The target was a bacterial DinB-like domain-containing protein, with the sequence: MLELKLRRHRKNREGVQDQLRTLIRRVHELVAGLDRSTFNRRPGEGEWSVAECLDHLNATARLYLPELTEAIESARREGLTGSRRDGRTLVGRLIAWSMEPPARFRMTTFAETEPDRDLEPEEVVDAFESLHEELIVRINESADLDRKRVKLRSVLDRRLKLSLDDWYAFLAAHARRHVWQAAKALERLEGQ

The starting minibinder had the sequence: HMTRRERREFLRELRELRREVQQDYRDFQRDNGDFARANPGYAAFITNGVLAALQEISELEAQ

This is the structural model for those sequences.
Amino acid sequence: MLELKLRRHRKNREGVQDQLRTLIRRVHELVAGLDRSTFNRRPGEGEWSVAECLDHLNATARLYLPELTEAIESARREGLTGSRRDGRTLVGRLIAWSMEPPARFRMTTFAETEPDRDLEPEEVVDAFESLHEELIVRINESADLDRKRVKLRSVLDRRLKLSLDDWYAFLAAHARRHVWQAAKALERLEGQ
Amino acid sequence: HMTRRERREFLRELRELRREVQQDYRDFQRDNGDFARANPGYAAFITNGVLAALQEISELEAQ
Repeated sequence: MLELKLRRHRKNREGVQDQLRTLIRRVHELVAGLDRSTFNRRPGEGEWSVAECLDHLNATARLYLPELTEAIESARREGLTGSRRDGRTLVGRLIAWSMEPPARFRMTTFAETEPDRDLEPEEVVDAFESLHEELIVRINESADLDRKRVKLRSVLDRRLKLSLDDWYAFLAAHARRHVWQAAKALERLEGQ
Repeated sequence: HMTRRERREFLRELRELRREVQQDYRDFQRDNGDFARANPGYAAFITNGVLAALQEISELEAQ
């Protein structure tokens, strides 16, 4: 069991890109045909709407993408190229796993105020696709870098520093969690 | 049912994996001391996961 988990730790990054592509399709499917009222309606007190889950992911991507881009450009200027296929670490895998439901640790405070409660579904979904396709581009562009040695700090807690590949895995896990949360919110609204 | 050659290759891979796990943990400790002090429960979660991985590697080596 652990040997299989450790072997998966060494797999290449194509799994993350495929996860992101799947999430883009899932978000389109989830929002298809929703009216604006349902999209923005919270399923219960203190629980995020579909709109809030997706807007949070868009806000997160907007914060991380410039930092990822700068880390990639800096690594190229420093000549940090290599033939390593997997820059993920066991520690980074543990951190990404901790994002899976049920979450035991939250290191991130929602940095922005509560989102606008009247968000346009098509605009939010288009932004989600554009931002996560940009993330896929950055992952592909960094394929020739030594992504274990390329490191950057969390945009949400500057005390945390992880490898480039660990951040890609974290962002995919984080996106999976909140898309799942959005789907649960919709299920609850439809059952009401 | 490994051959002698397959067994040697498997053990070599386990030694490399142990070194990698140990180095990953040292790198995390070097880079993230302030984070770990601010989040002691999360730091313990990470340490226990690393220790469990090292223990499993040792158990596989003994087989």

All structures and changes in binding were computed predictions, not measurements.

The first variant, Leu17Phe/Arg30Met, altered two residues in the binder's first helix: a leucine resting against target Leu6 and an arginine near the like-charged target Lys151. Predicted binding was essentially unchanged, so the starting design remained the template. Phenylalanine kept the Leu6 contact, but binder Asp24 lost a hydrogen bond, perhaps offsetting any relief of repulsion.

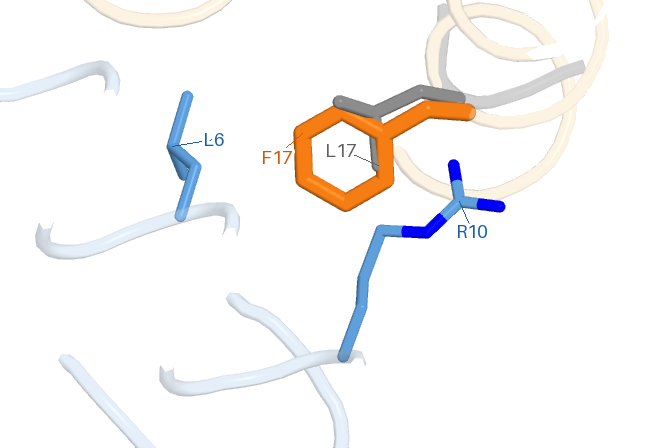
Leu17Phe beside target Leu6 and Arg10, with the old side chain gray, the new one orange and target residues blue. These views use one predicted model apiece and draw its polar contacts as dashes; some don't hold up in repeat predictions, and the text doesn't count them.

Asp31Glu/Asn32Ser replaced an aspartate paired with target Lys151 and an asparagine hydrogen-bonded to the target's Lys161 backbone. This variant ranked higher and became the template. Both interactions survived, and the Glu31 backbone gained a hydrogen bond to target Arg153. The pair may have fitted better, although neither replacement could be credited alone.

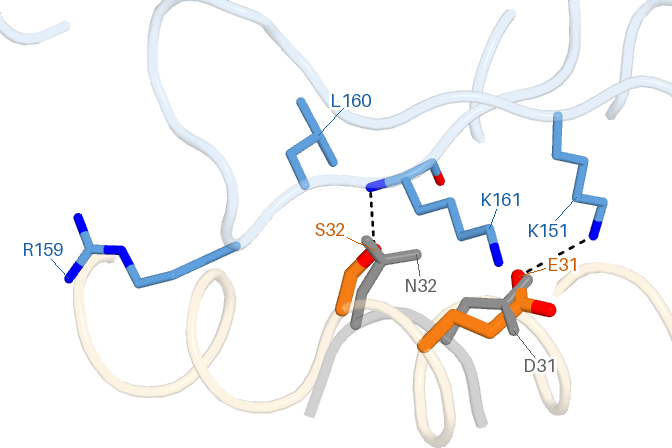
Asp31Glu/Asn32Ser with target Lys151, Leu160 and Lys161.

Asp24Trp/Ile46Phe involved both helices. Binder Asp24 had bonded to the target's Leu90 backbone and paired with its Lys148, while Ile46 lay against target Val91 and Ile95. The predicted loss was large. The binder could not be placed reliably, possibly because the rings were too bulky and the aspartate's polar bonds were gone.

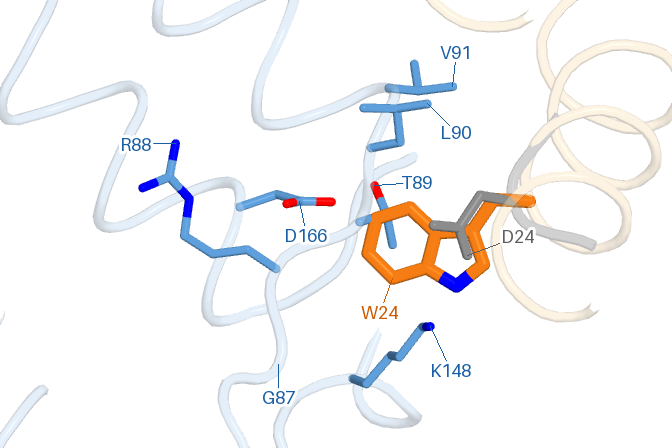
Asp24Trp overlaid on the template's pose, near target Leu90 and Lys148.

In Glu20Lys/Phe28Trp, the original glutamate had formed a salt bridge with target Arg10, and the phenylalanine had touched target Val91. The variant ranked far lower. No dependable binding geometry emerged; charge reversal or crowding by the larger ring could have been responsible.

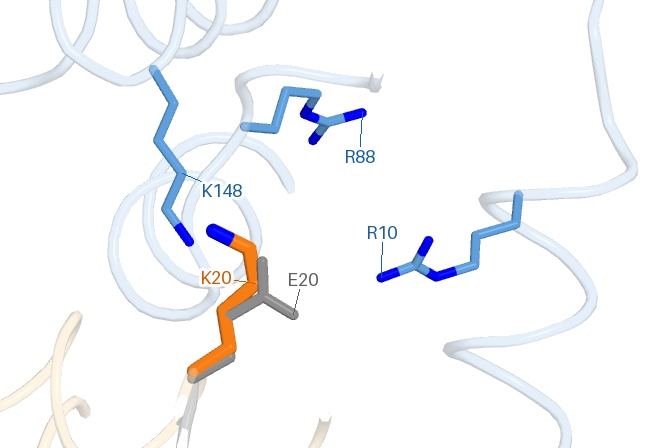
Glu20Lys overlaid on the template's pose, near target Arg10, Arg88 and Lys148.

Glu31Tyr/Gly49Val exchanged the partner of target Lys151 and a second-helix glycine that grazed target Leu94. The modelled interface deteriorated. Valine settled against Leu94, but the salt bridge disappeared and binder Phe45, Ile46 and Glu56 each lost a contact, suggesting a disturbed second helix.

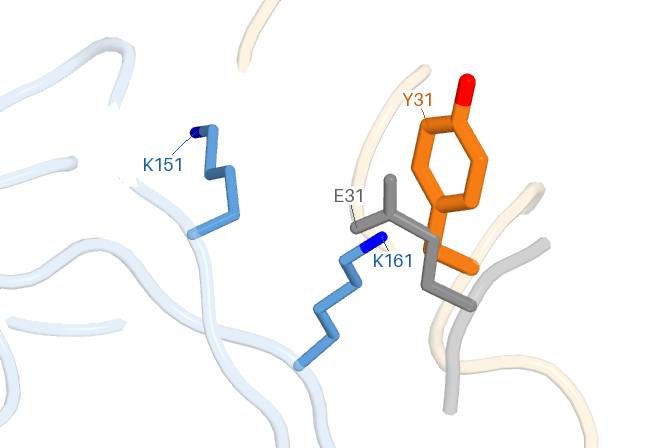
Glu31Tyr with target Lys151 and Lys161.

Asp24Trp/Val50Met replaced the aspartate bound to target Leu90 and Lys148, along with a valine lying loosely by target Leu90 and Leu94. Predicted binding was much weaker. The binder shifted, bringing tryptophan against target His9, Leu94 and Trp97, and methionine against Leu94. This packing apparently could not substitute for the polar anchor.

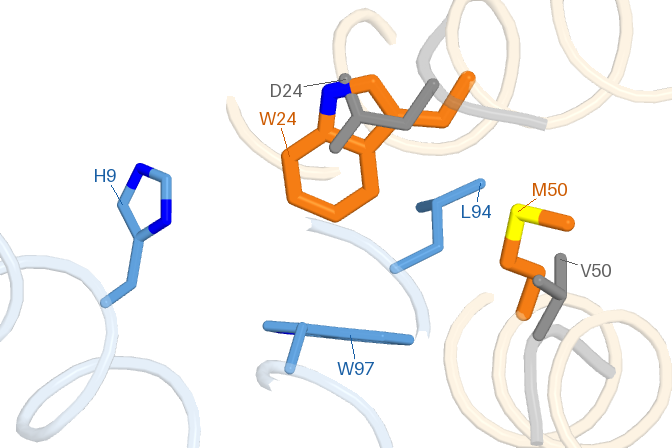
Asp24Trp/Val50Met with target His9, Leu94 and Trp97, the old binder overlaid on the new pose.

Val21Ala/Gly41Ser changed a first-helix valine contacting target Leu90 and a second-helix glycine skimming target Phe105. A predicted gain made this the template. Both new residues touched those partners only lightly, so contacts did not explain the result; better helix formation was one possibility.

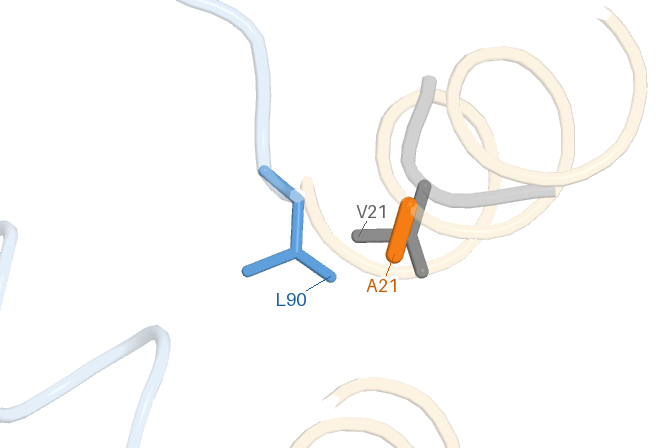
Val21Ala beside target Leu90.

Gln29Val/Glu31Asp replaced a glutamine without a lasting target contact and shortened the acid paired with target Lys151. The ranking hardly moved, and the template was retained. Aspartate lost the salt bridge but still met target Arg153 and Lys161, suggesting that this bridge was dispensable here.

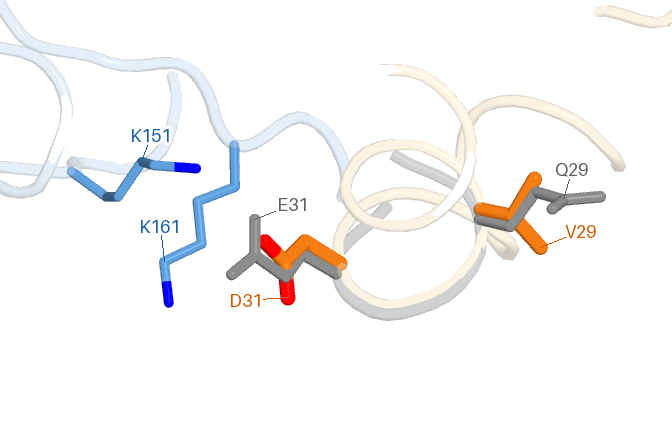
Gln29Val/Glu31Asp with target Lys151 and Lys161.

In Glu16Ala/Phe35Leu, the glutamate had paired with target Arg85, and the phenylalanine had covered target loop residues Asp157, Arg159 and Leu160. The combination was expected to hurt considerably. Alanine made no stable contact and leucine no longer reached Asp157, so lost charge pairing, reduced loop coverage or both may have mattered.

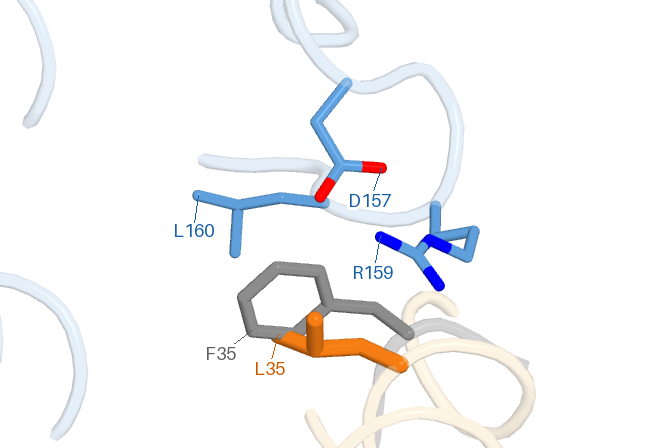
Phe35Leu with target Asp157, Arg159 and Leu160.

Phe10Arg/Glu13Arg/Phe45Tyr altered two first-helix residues lacking persistent contacts and a second-helix ring nestled among target Leu94, Trp97, Ser98 and Phe105. The modelled interface improved, and all three replacements entered the template. Tyrosine preserved the packing and added a hydrogen bond to the Leu94 backbone. The arginines brushed the target's N-terminus, where binder Leu14 and Glu56 gained contacts, so either region could have contributed.

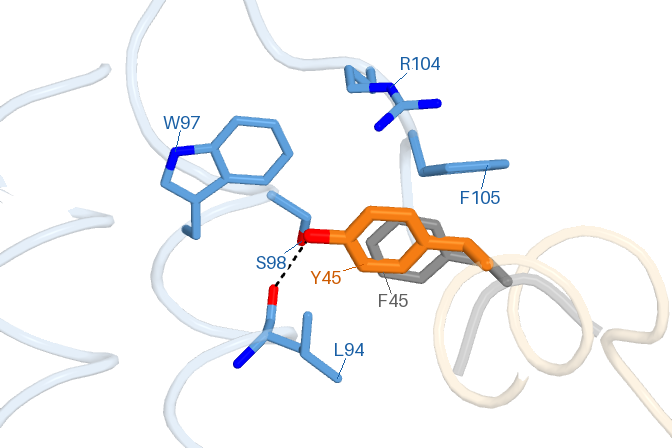
Phe45Tyr among target Leu94, Trp97, Ser98 and Phe105.

Phe35Tyr/Ala38Pro/Glu56Asp changed the ring on the target's Asp157–Leu160 loop, an alanine just reaching target Arg159, and a glutamate contacting target Leu4 and Lys5. Predicted binding was weaker. Tyrosine kept the loop contacts, whereas aspartate moved to target Met1 and Leu2. Proline, lacking a backbone hydrogen-bond donor, may also have strained the first helix.

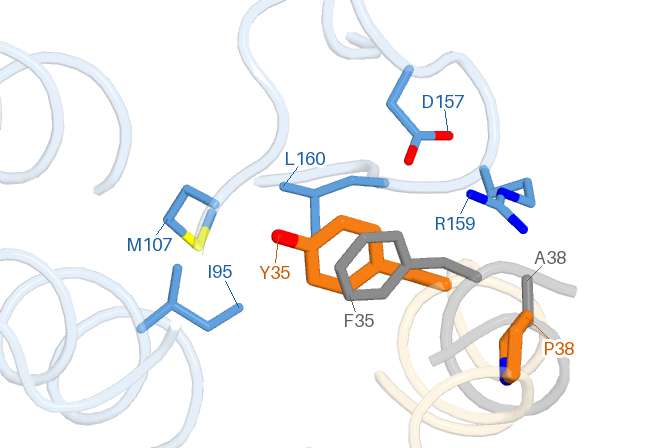
Phe35Tyr/Ala38Pro with target Asp157, Arg159 and Leu160.

Ser32Glu/Ala38Pro combined the same proline with replacement of the serine that touched target Leu160 and bonded to the Lys161 backbone. It ranked far below the template. Its placement was uncertain, perhaps because a long, charged side chain could not fit so close to the target backbone, or because proline distorted the helix.

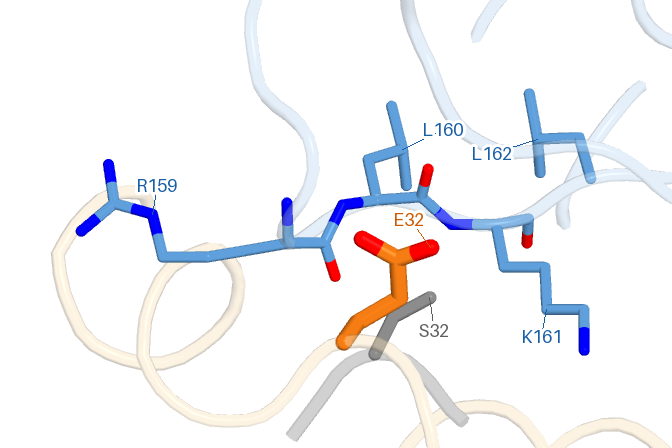
Ser32Glu overlaid on the template's pose, near target Leu160 and Lys161.

Asp24Trp/Glu31Gln/Phe35Gln replaced the acids paired with target Lys148 and Lys151 and the ring against target Leu160. A large predicted loss followed, with no well-defined complex. Removing two charges and an aromatic contact plausibly cost too much, although every variant containing Asp24Trp had fared similarly.

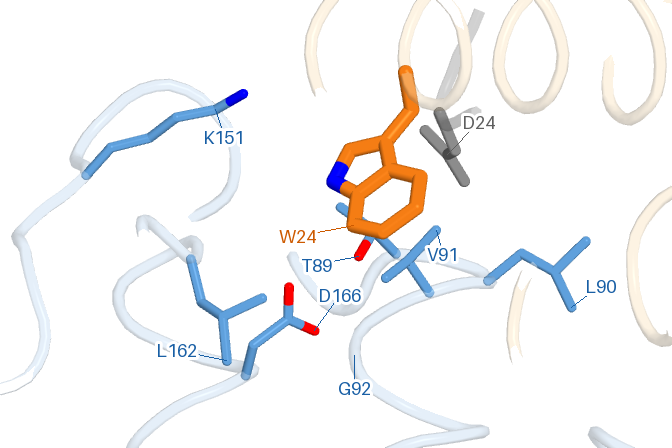
Asp24Trp overlaid on the template's pose, near target Thr89, Leu90 and Val91.

Glu20Tyr/Phe28Ser exchanged a glutamate, by now paired with target Arg7, and the ring on target Val91. The modelled interface deteriorated sharply, leaving the binder's position unresolved. Tyrosine presumably could not replace the charge, nor serine the hydrophobic surface.

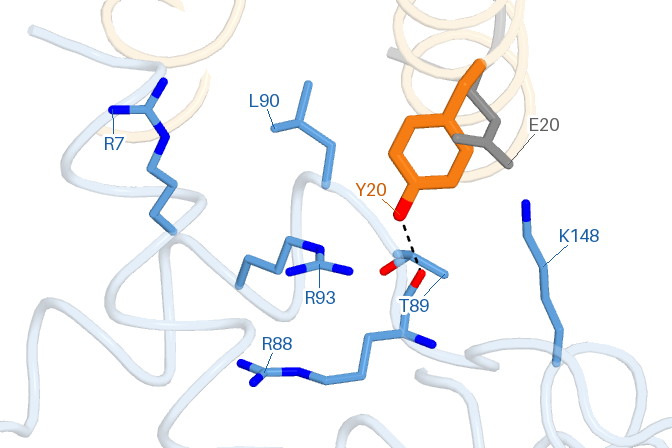
Glu20Tyr with target Arg7, Arg88 and Lys148.

Asp24Asn/Phe35Thr altered the aspartate bound to target Leu90 and Lys148 and the phenylalanine on the target's Asp157–Leu160 loop. Predicted binding was far weaker, and no reliable arrangement was found. Asparagine kept the size but not the charge, while threonine offered much less packing surface; either might have accounted for the loss.

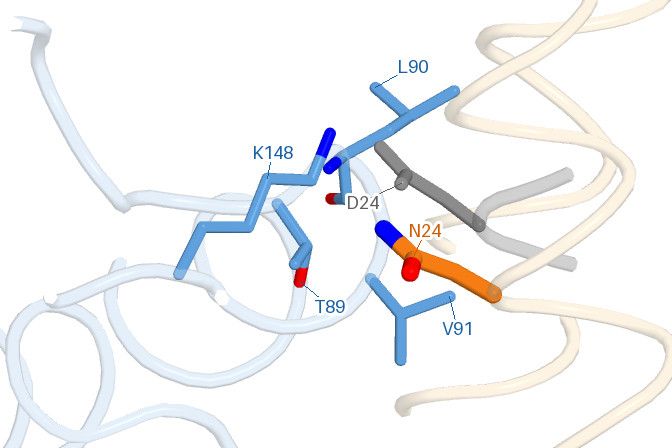
Asp24Asn overlaid on the template's pose, near target Leu90 and Lys148.

The best design carried Phe10Arg/Glu13Arg/Val21Ala/Asp31Glu/Asn32Ser/Gly41Ser/Phe45Tyr, ranked far higher than the start and had a confidently predicted interface. Its sequence was: HMTRRERRERLRRLRELRREAQQDYRDFQRESGDFARANPSYAAYITNGVLAALQEISELEAQ

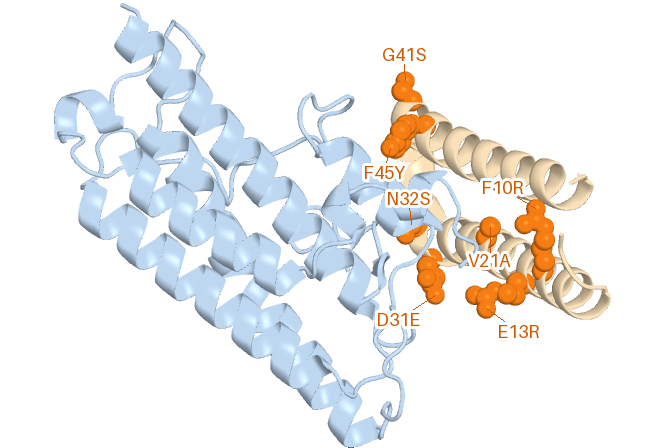
The final complex, with the target pale blue, the binder pale orange and side chains differing from the start as orange spheres.

Overall, the predictions favored a first helix presenting acids to the target's basic residues: binder Glu20 to Arg7, Asp24 to Lys148, and Asp27 and Glu31 to Lys151, with aspartate tolerated at position 31. They also favored a small hydrogen-bonding residue at binder position 32 and phenylalanines at 28 and 35, against target Val91 and the Leu160 loop. On the second helix, Tyr42, Tyr45 and Ile46 covered the largely hydrophobic target helix from Val91 to Ser98, both tyrosines adding hydrogen bonds, while Glu56 reached the target's Lys5 backbone. Although replacements were never tested singly, the predictions argued against removing the acids at binder positions 20 and 24, resizing the rings at 28 and 35, and placing glutamate at 32 or proline at 38.